Glycine-rich loops offer a binder little but backbone to hold, and this site sets them among nonpolar side chains and charged arginines, so a nanobody must meet several kinds of chemistry at once. The target is the phosphatase-like domain of a beta-lactamase hydrolase-like protein from Alphaproteobacteria. All structures and binding outcomes here are computed, not measured.

Target: MTDFRRVTDDLSVSPQIRVEDVEEAARQGFRTIINNRPDGETPDQPPSREIEAAAQAAGLAYFHIPVTGGPTPQQVETTGKVLADAARPVLAFCRSGTRSIVTWSLCQAASGARPRDELVELGRQAGYDLSGVLGG

Starting nanobody: QVQLQESGGGLVQAGGSLRLSCAASGRTDGIFHIAWFRQTPGKEREFVAAIMQPVTLILYADSVKGRLTISRGNAKNTVSLQMNVLKPDDTAVYYCAAFVIRGDDIDDYWGQGTQVTVSS

Numbering is sequential along each chain. Mutated residues belong to the binder, and the residues they contact belong to the target. Each design is built on, and compared with, the best design so far.

The first design changes phenylalanine 99 to histidine in CDR3, where the ring lies against Gly132. There is reason to expect weaker binding. No reliable complex emerges, perhaps because a smaller, polar ring covers the glycine poorly.

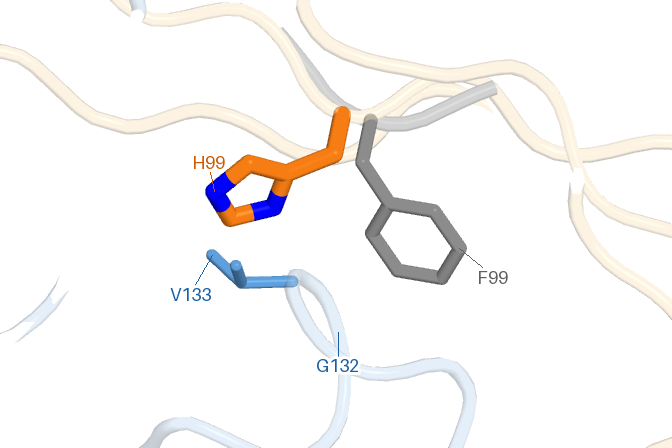
Phenylalanine 99 to histidine beside Gly132 and Val133, with the old side chain gray, the new orange and the target's residues blue. Each close-up shows one of several predicted models, with close polar atoms joined by dashes; the text counts only contacts that most of the models share.

Next come histidine 33 to valine in CDR1, valine 55 to isoleucine in CDR2 and phenylalanine 99 to arginine. His33 hydrogen-bonds to the Gly132 and Val133 backbone, Val55 has no regular partner, and Phe99 covers Gly132. This variant is predicted to be far less able to bind. Its placement is uncertain, and no one mutation can be blamed.

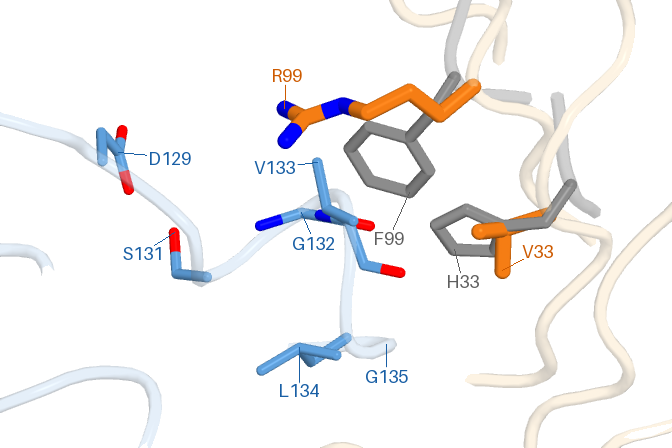
Histidine 33 to valine and phenylalanine 99 to arginine near Gly132 and Val133.

Histidine 33 to alanine is combined with aspartate 104 to serine and aspartate 105 to valine. His33 holds the Gly132 loop, Asp104 forms salt bridges with the target's Arg95 and Arg99, and Asp105 has no steady contact. As a result of the three mutations, predicted affinity falls sharply. The binder finds no settled position, plausibly from losing polar anchors.

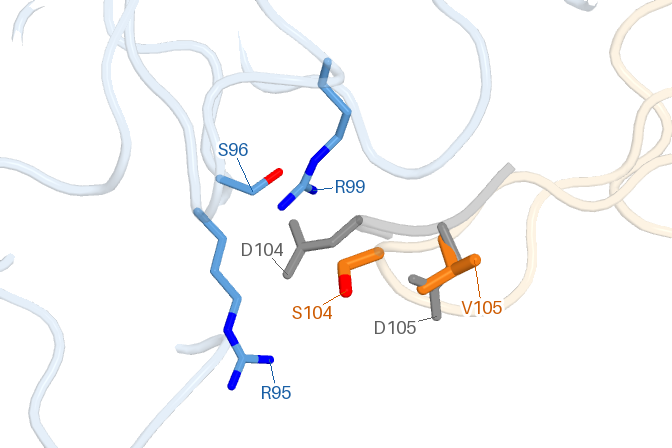
Aspartate 104 to serine and aspartate 105 to valine, overlaid on the earlier pose near Arg95, Ser96 and Arg99.

Phenylalanine 32 to leucine replaces a CDR1 ring that touches Gly70, Pro71, Leu106 and Val133. It would seem that predicted affinity stays about where it was. Leu32 keeps only Val133, and contacts with Gly69, Leu134 and Gly135 lapse elsewhere, losses that leave the tie unexplained. The mutation is not kept.

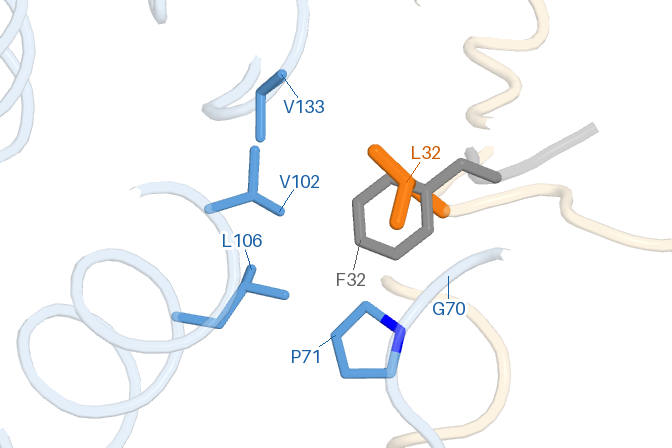
Phenylalanine 32 to leucine among Gly70, Pro71, Leu106 and Val133.

Another design changes phenylalanine 32 to tyrosine, histidine 33 to valine and isoleucine 101 to methionine. Phe32 and His33 share Val133, while Ile101 in CDR3 rests on Gly69 and Gly70. Following these mutations, the binder is predicted to bind much more tightly. Tyr32 keeps the ring's contacts and adds a hydrogen bond to the Pro71 backbone. Val33 touches Val133 without hydrogen bonds, and Met101 reaches Gly70, Pro71, Val102 and Val133. Fuller nonpolar packing and the new bond may both help, though the credit cannot be divided. All three are carried forward.

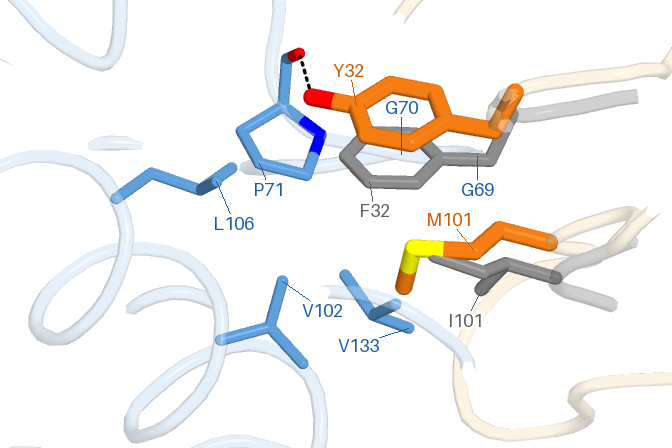
Phenylalanine 32 to tyrosine and isoleucine 101 to methionine near Pro71, Val102 and Val133.

Phenylalanine 99 to tyrosine adds a hydroxyl to the ring over Gly132. Weaker binding is to be expected. Tyr99 still lies on Gly132, so the contacts do not explain the decline.

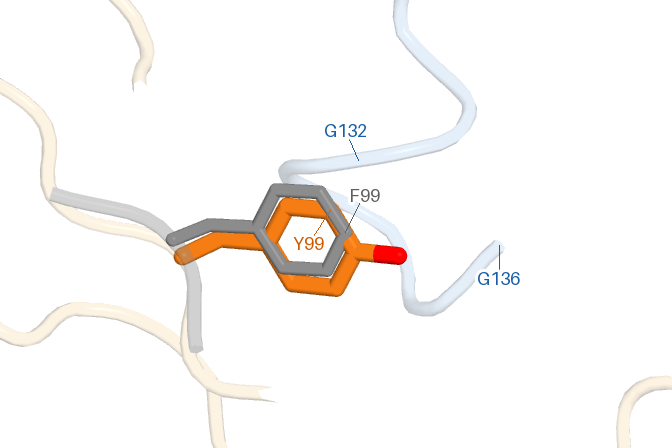
Phenylalanine 99 to tyrosine beside Gly132 and Gly136.

In CDR2, alanine 50 to proline joins leucine 57 to tyrosine and leucine 59 to lysine. Ala50 grazes Gly135, Leu57 touches Ala109, and Leu59 meets Arg116 and Leu134. The variant is predicted to bind less well. Tyr57 gains a hydrogen bond to the Leu134 backbone, but Pro50 and Lys59 lack steady partners, and the binder's Phe37 leaves Gly135 and Gly136. Lost packing may outweigh the gains.

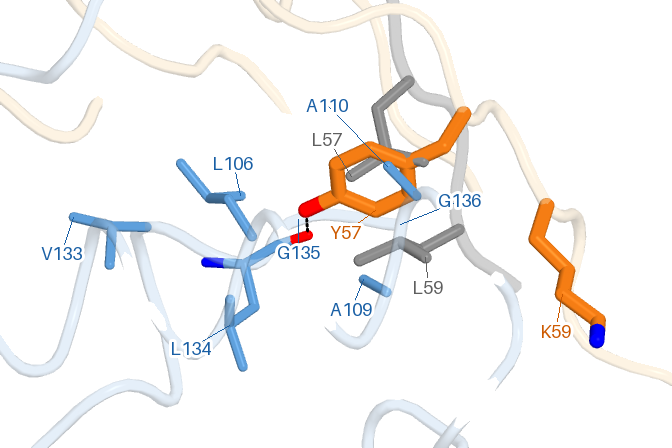
Leucine 57 to tyrosine and leucine 59 to lysine near Ala109, Leu134 and Gly136.

Methionine 101 to lysine alters the side chain lying among Gly70, Pro71, Val102 and Val133. Computed affinity drops steeply as a result. No dependable complex forms, probably because a charge is costly to bury in this nonpolar patch near the target's Arg99.

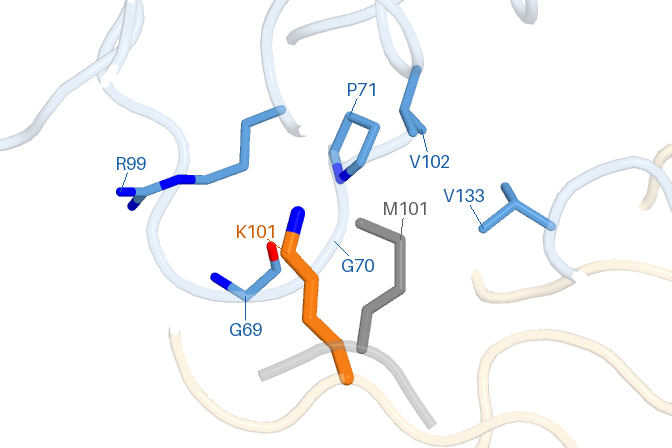
Methionine 101 to lysine, overlaid on the earlier pose near Arg99, Val102 and Val133.

Phenylalanine 99 to serine, methionine 101 to tyrosine and aspartate 104 to asparagine change the CDR3 residues on Gly132, the valine patch and the arginine loop, respectively. These would seem to leave predicted affinity far lower. The docking is unresolved; lost ring packing, added bulk or the missing negative charge could each contribute.

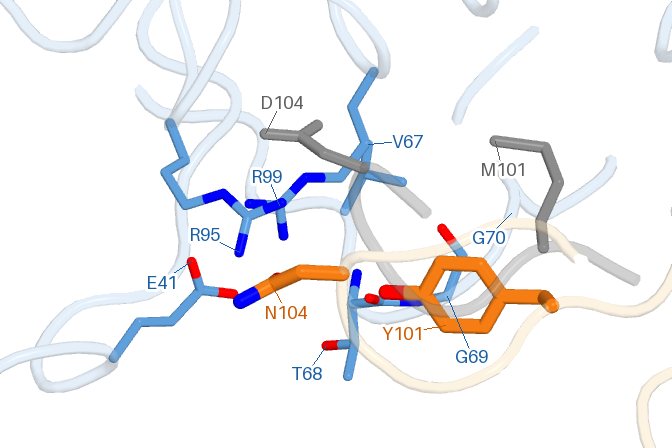
Aspartate 104 to asparagine and methionine 101 to tyrosine, overlaid on the earlier pose near Gly70, Arg95 and Arg99.

Methionine 52 to phenylalanine, proline 54 to threonine and valine 55 to methionine all fall in CDR2. Met52 touches Leu106 and Leu134, and the other two touch Pro73. Following these mutations, the binder is expected to bind more tightly. Phe52 adds Val133 and Met55 adds Val76, while Thr54 only brushes Pro73 and Met101 leaves Pro71. Broader hydrophobic coverage is a likely reason, and the set is carried forward.

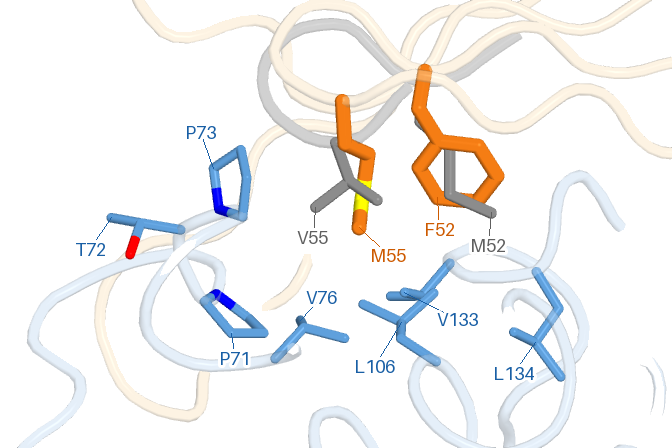
Methionine 52 to phenylalanine and valine 55 to methionine near Val76, Leu106 and Val133.

Threonine 54 to tyrosine, methionine 55 to isoleucine and phenylalanine 99 to arginine replace residues on Pro73, on Pro73 and Val76, and on Gly132, respectively. There is reason to expect much weaker binding. Tyr54 meets Pro73, Ile55 trades Pro73 for Leu106, and the new arginine hydrogen-bonds to the Gly132 backbone. However, Tyr32 loses its hydrogen bond and Val33 leaves Val133, suggesting a disturbed central fit.

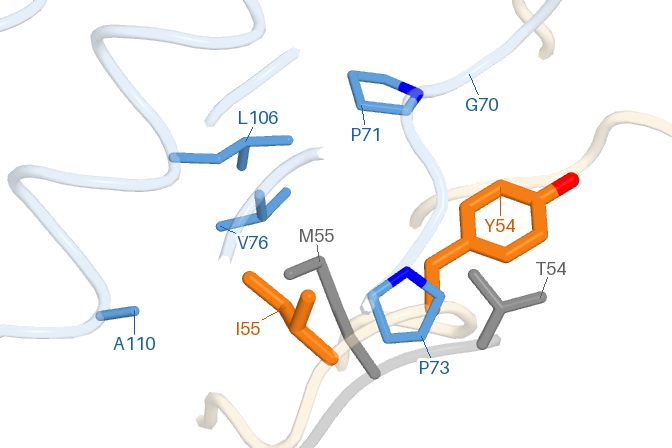
Methionine 55 to isoleucine and threonine 54 to tyrosine near Pro73, Val76 and Leu106.

Tyrosine 32 to glutamine accompanies methionine 55 to leucine and glycine 103 to lysine. Tyr32 bonds to Pro71, Met55 touches Pro73 and Val76, and Gly103 pairs backbone to backbone with Thr68. The variant is expected to be much less able to bind. It has no clear pose, perhaps through losing the ring or the glycine's flexibility.

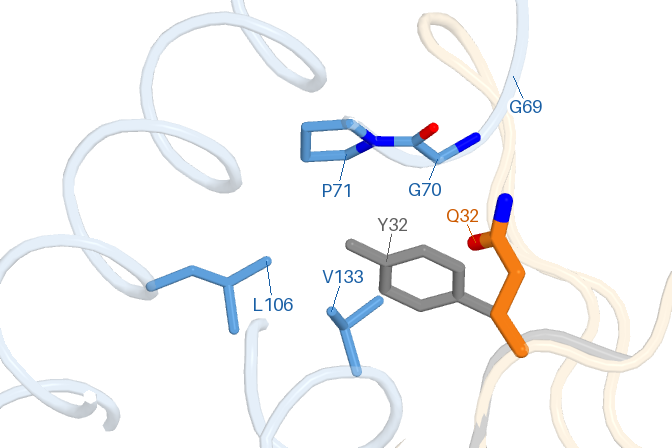
Tyrosine 32 to glutamine, overlaid on the earlier pose near Pro71, Leu106 and Val133.

Tyrosine 32 to valine, phenylalanine 99 to asparagine and aspartate 104 to leucine replace the rings on Pro71 and Gly132 and the carboxylate on the target's Ser96 and Arg99. Modelled affinity decreases greatly. No placement is trustworthy; leucine cannot supply the aspartate's polar bonds, but either lost ring could matter too.

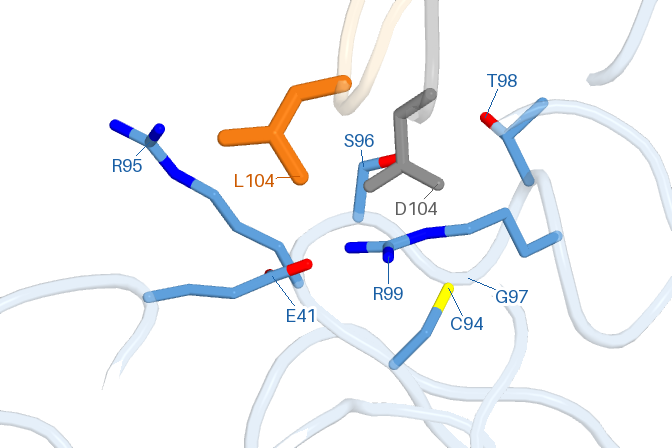
Aspartate 104 to leucine beside Arg95, Ser96 and Arg99.

Methionine 55 to leucine, this time alone, changes the residue on Pro73 and Val76. It would seem to leave predicted affinity higher. Leu55 keeps both partners and adds Leu106, while Thr54 settles onto Pro73 and Met101 reaches Gly69. The branched side chain probably fits between the helices better, and it is carried forward.

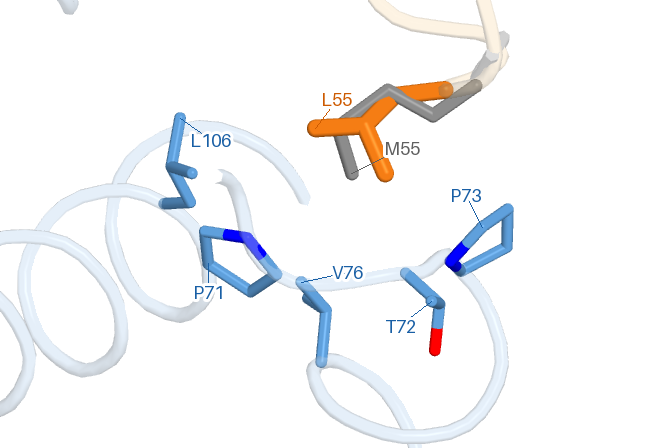
Methionine 55 to leucine among Pro73, Val76 and Leu106.

Tyrosine 32 to phenylalanine, phenylalanine 99 to arginine and methionine 101 to lysine affect the bond to Pro71, the cover over Gly132 and Gly136, and the packing on Val102 and Val133. The binder is then predicted to bind far less tightly. No convincing complex appears, much as with Lys101 alone.

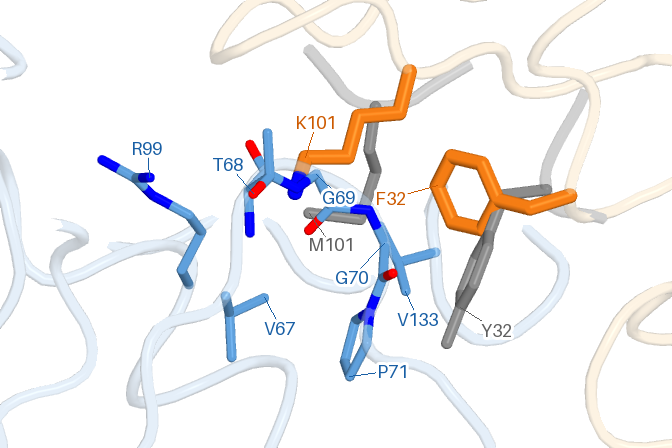
Methionine 101 to lysine and tyrosine 32 to phenylalanine, overlaid on the earlier pose near Pro71, Arg99 and Val133.

Tyrosine 32 to phenylalanine returns with valine 100 to threonine and methionine 101 to arginine. Tyr32 bonds to Pro71, Val100 has no regular partner, and Met101 fills the valine patch. Much weaker binding is expected. The pose is doubtful, again consistent with a positive charge fitting poorly at 101.

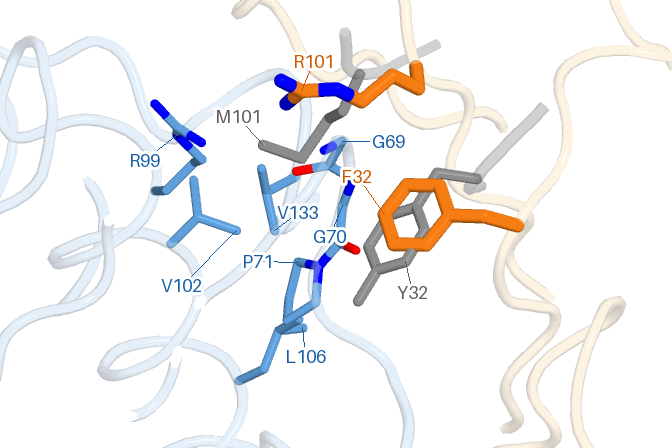
Methionine 101 to arginine and tyrosine 32 to phenylalanine near Pro71, Arg99 and Val102.

Phenylalanine 99 to histidine recurs, with the phenylalanine ring now spanning Gly132 and Gly136. This variant is predicted to bind less well. His99 hydrogen-bonds to the Gly132 backbone but loses Gly136, suggesting that nonpolar coverage is worth more here than a polar bond.

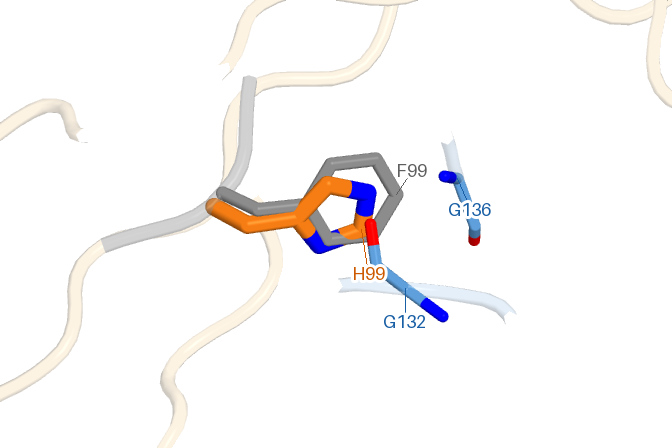
Phenylalanine 99 to histidine beside Gly132 and Gly136.

Valine 33 to threonine, threonine 54 to arginine and phenylalanine 99 to tryptophan replace residues on Val133, on Pro73, and on Gly132 and Gly136, respectively. As a result, predicted affinity falls a long way. Thr33 and Arg54 gain backbone hydrogen bonds, to Val133 and Gly70, though Arg54 leaves Pro73; Trp99 keeps both glycines. The contacts do not readily explain so large a drop.

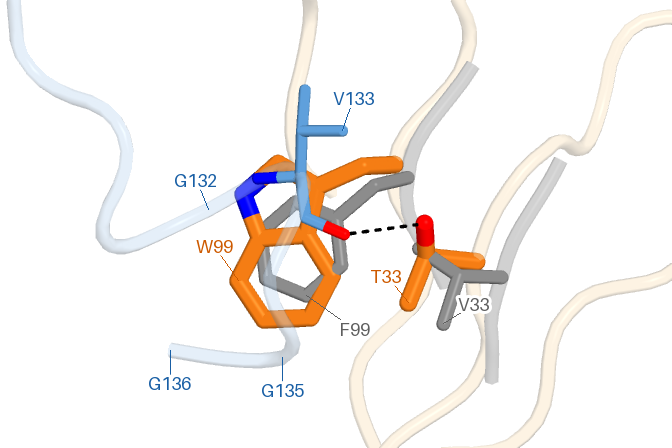
Phenylalanine 99 to tryptophan and valine 33 to threonine near Gly132, Val133 and Gly136.

The best design overall carries Tyr32, Val33, Phe52, Thr54, Leu55 and Met101. Its interface is modelled with confidence, and it is predicted to bind far better than the start.

Final nanobody: QVQLQESGGGLVQAGGSLRLSCAASGRTDGIYVIAWFRQTPGKEREFVAAIFQTLTLILYADSVKGRLTISRGNAKNTVSLQMNVLKPDDTAVYYCAAFVMRGDDIDDYWGQGTQVTVSS

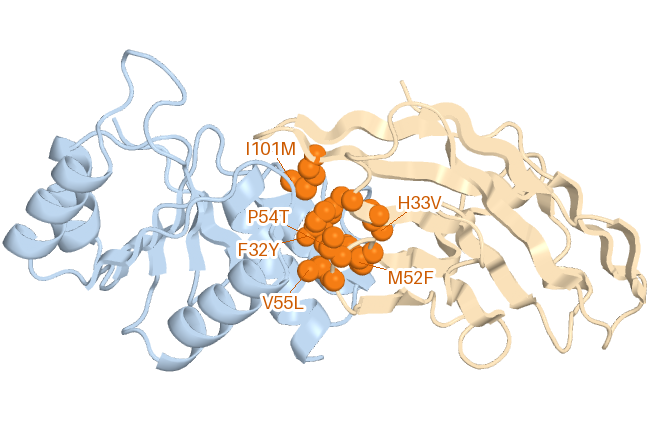
The final complex, target pale blue and binder pale orange, with side chains that differ from the start as orange spheres.

The predictions favor hydrophobic coverage of the target's Val133, Leu106, Val102 and Pro73, supplied by the binder's Val33, Phe52, Leu55 and Met101, with Tyr32 both packing and bonding to the Pro71 backbone. They favor plain phenylalanine at binder position 99, alongside framework Phe37 and Phe47, over the target's terminal glycines. On the polar side they favor keeping Asp104 against the target's Ser96 and Arg99, and Gly103 against Thr68, although these changed only in combinations. They disfavor positive charge at 101 and more polar rings at 99, and suggest that extra hydrogen bonds seldom repay lost packing.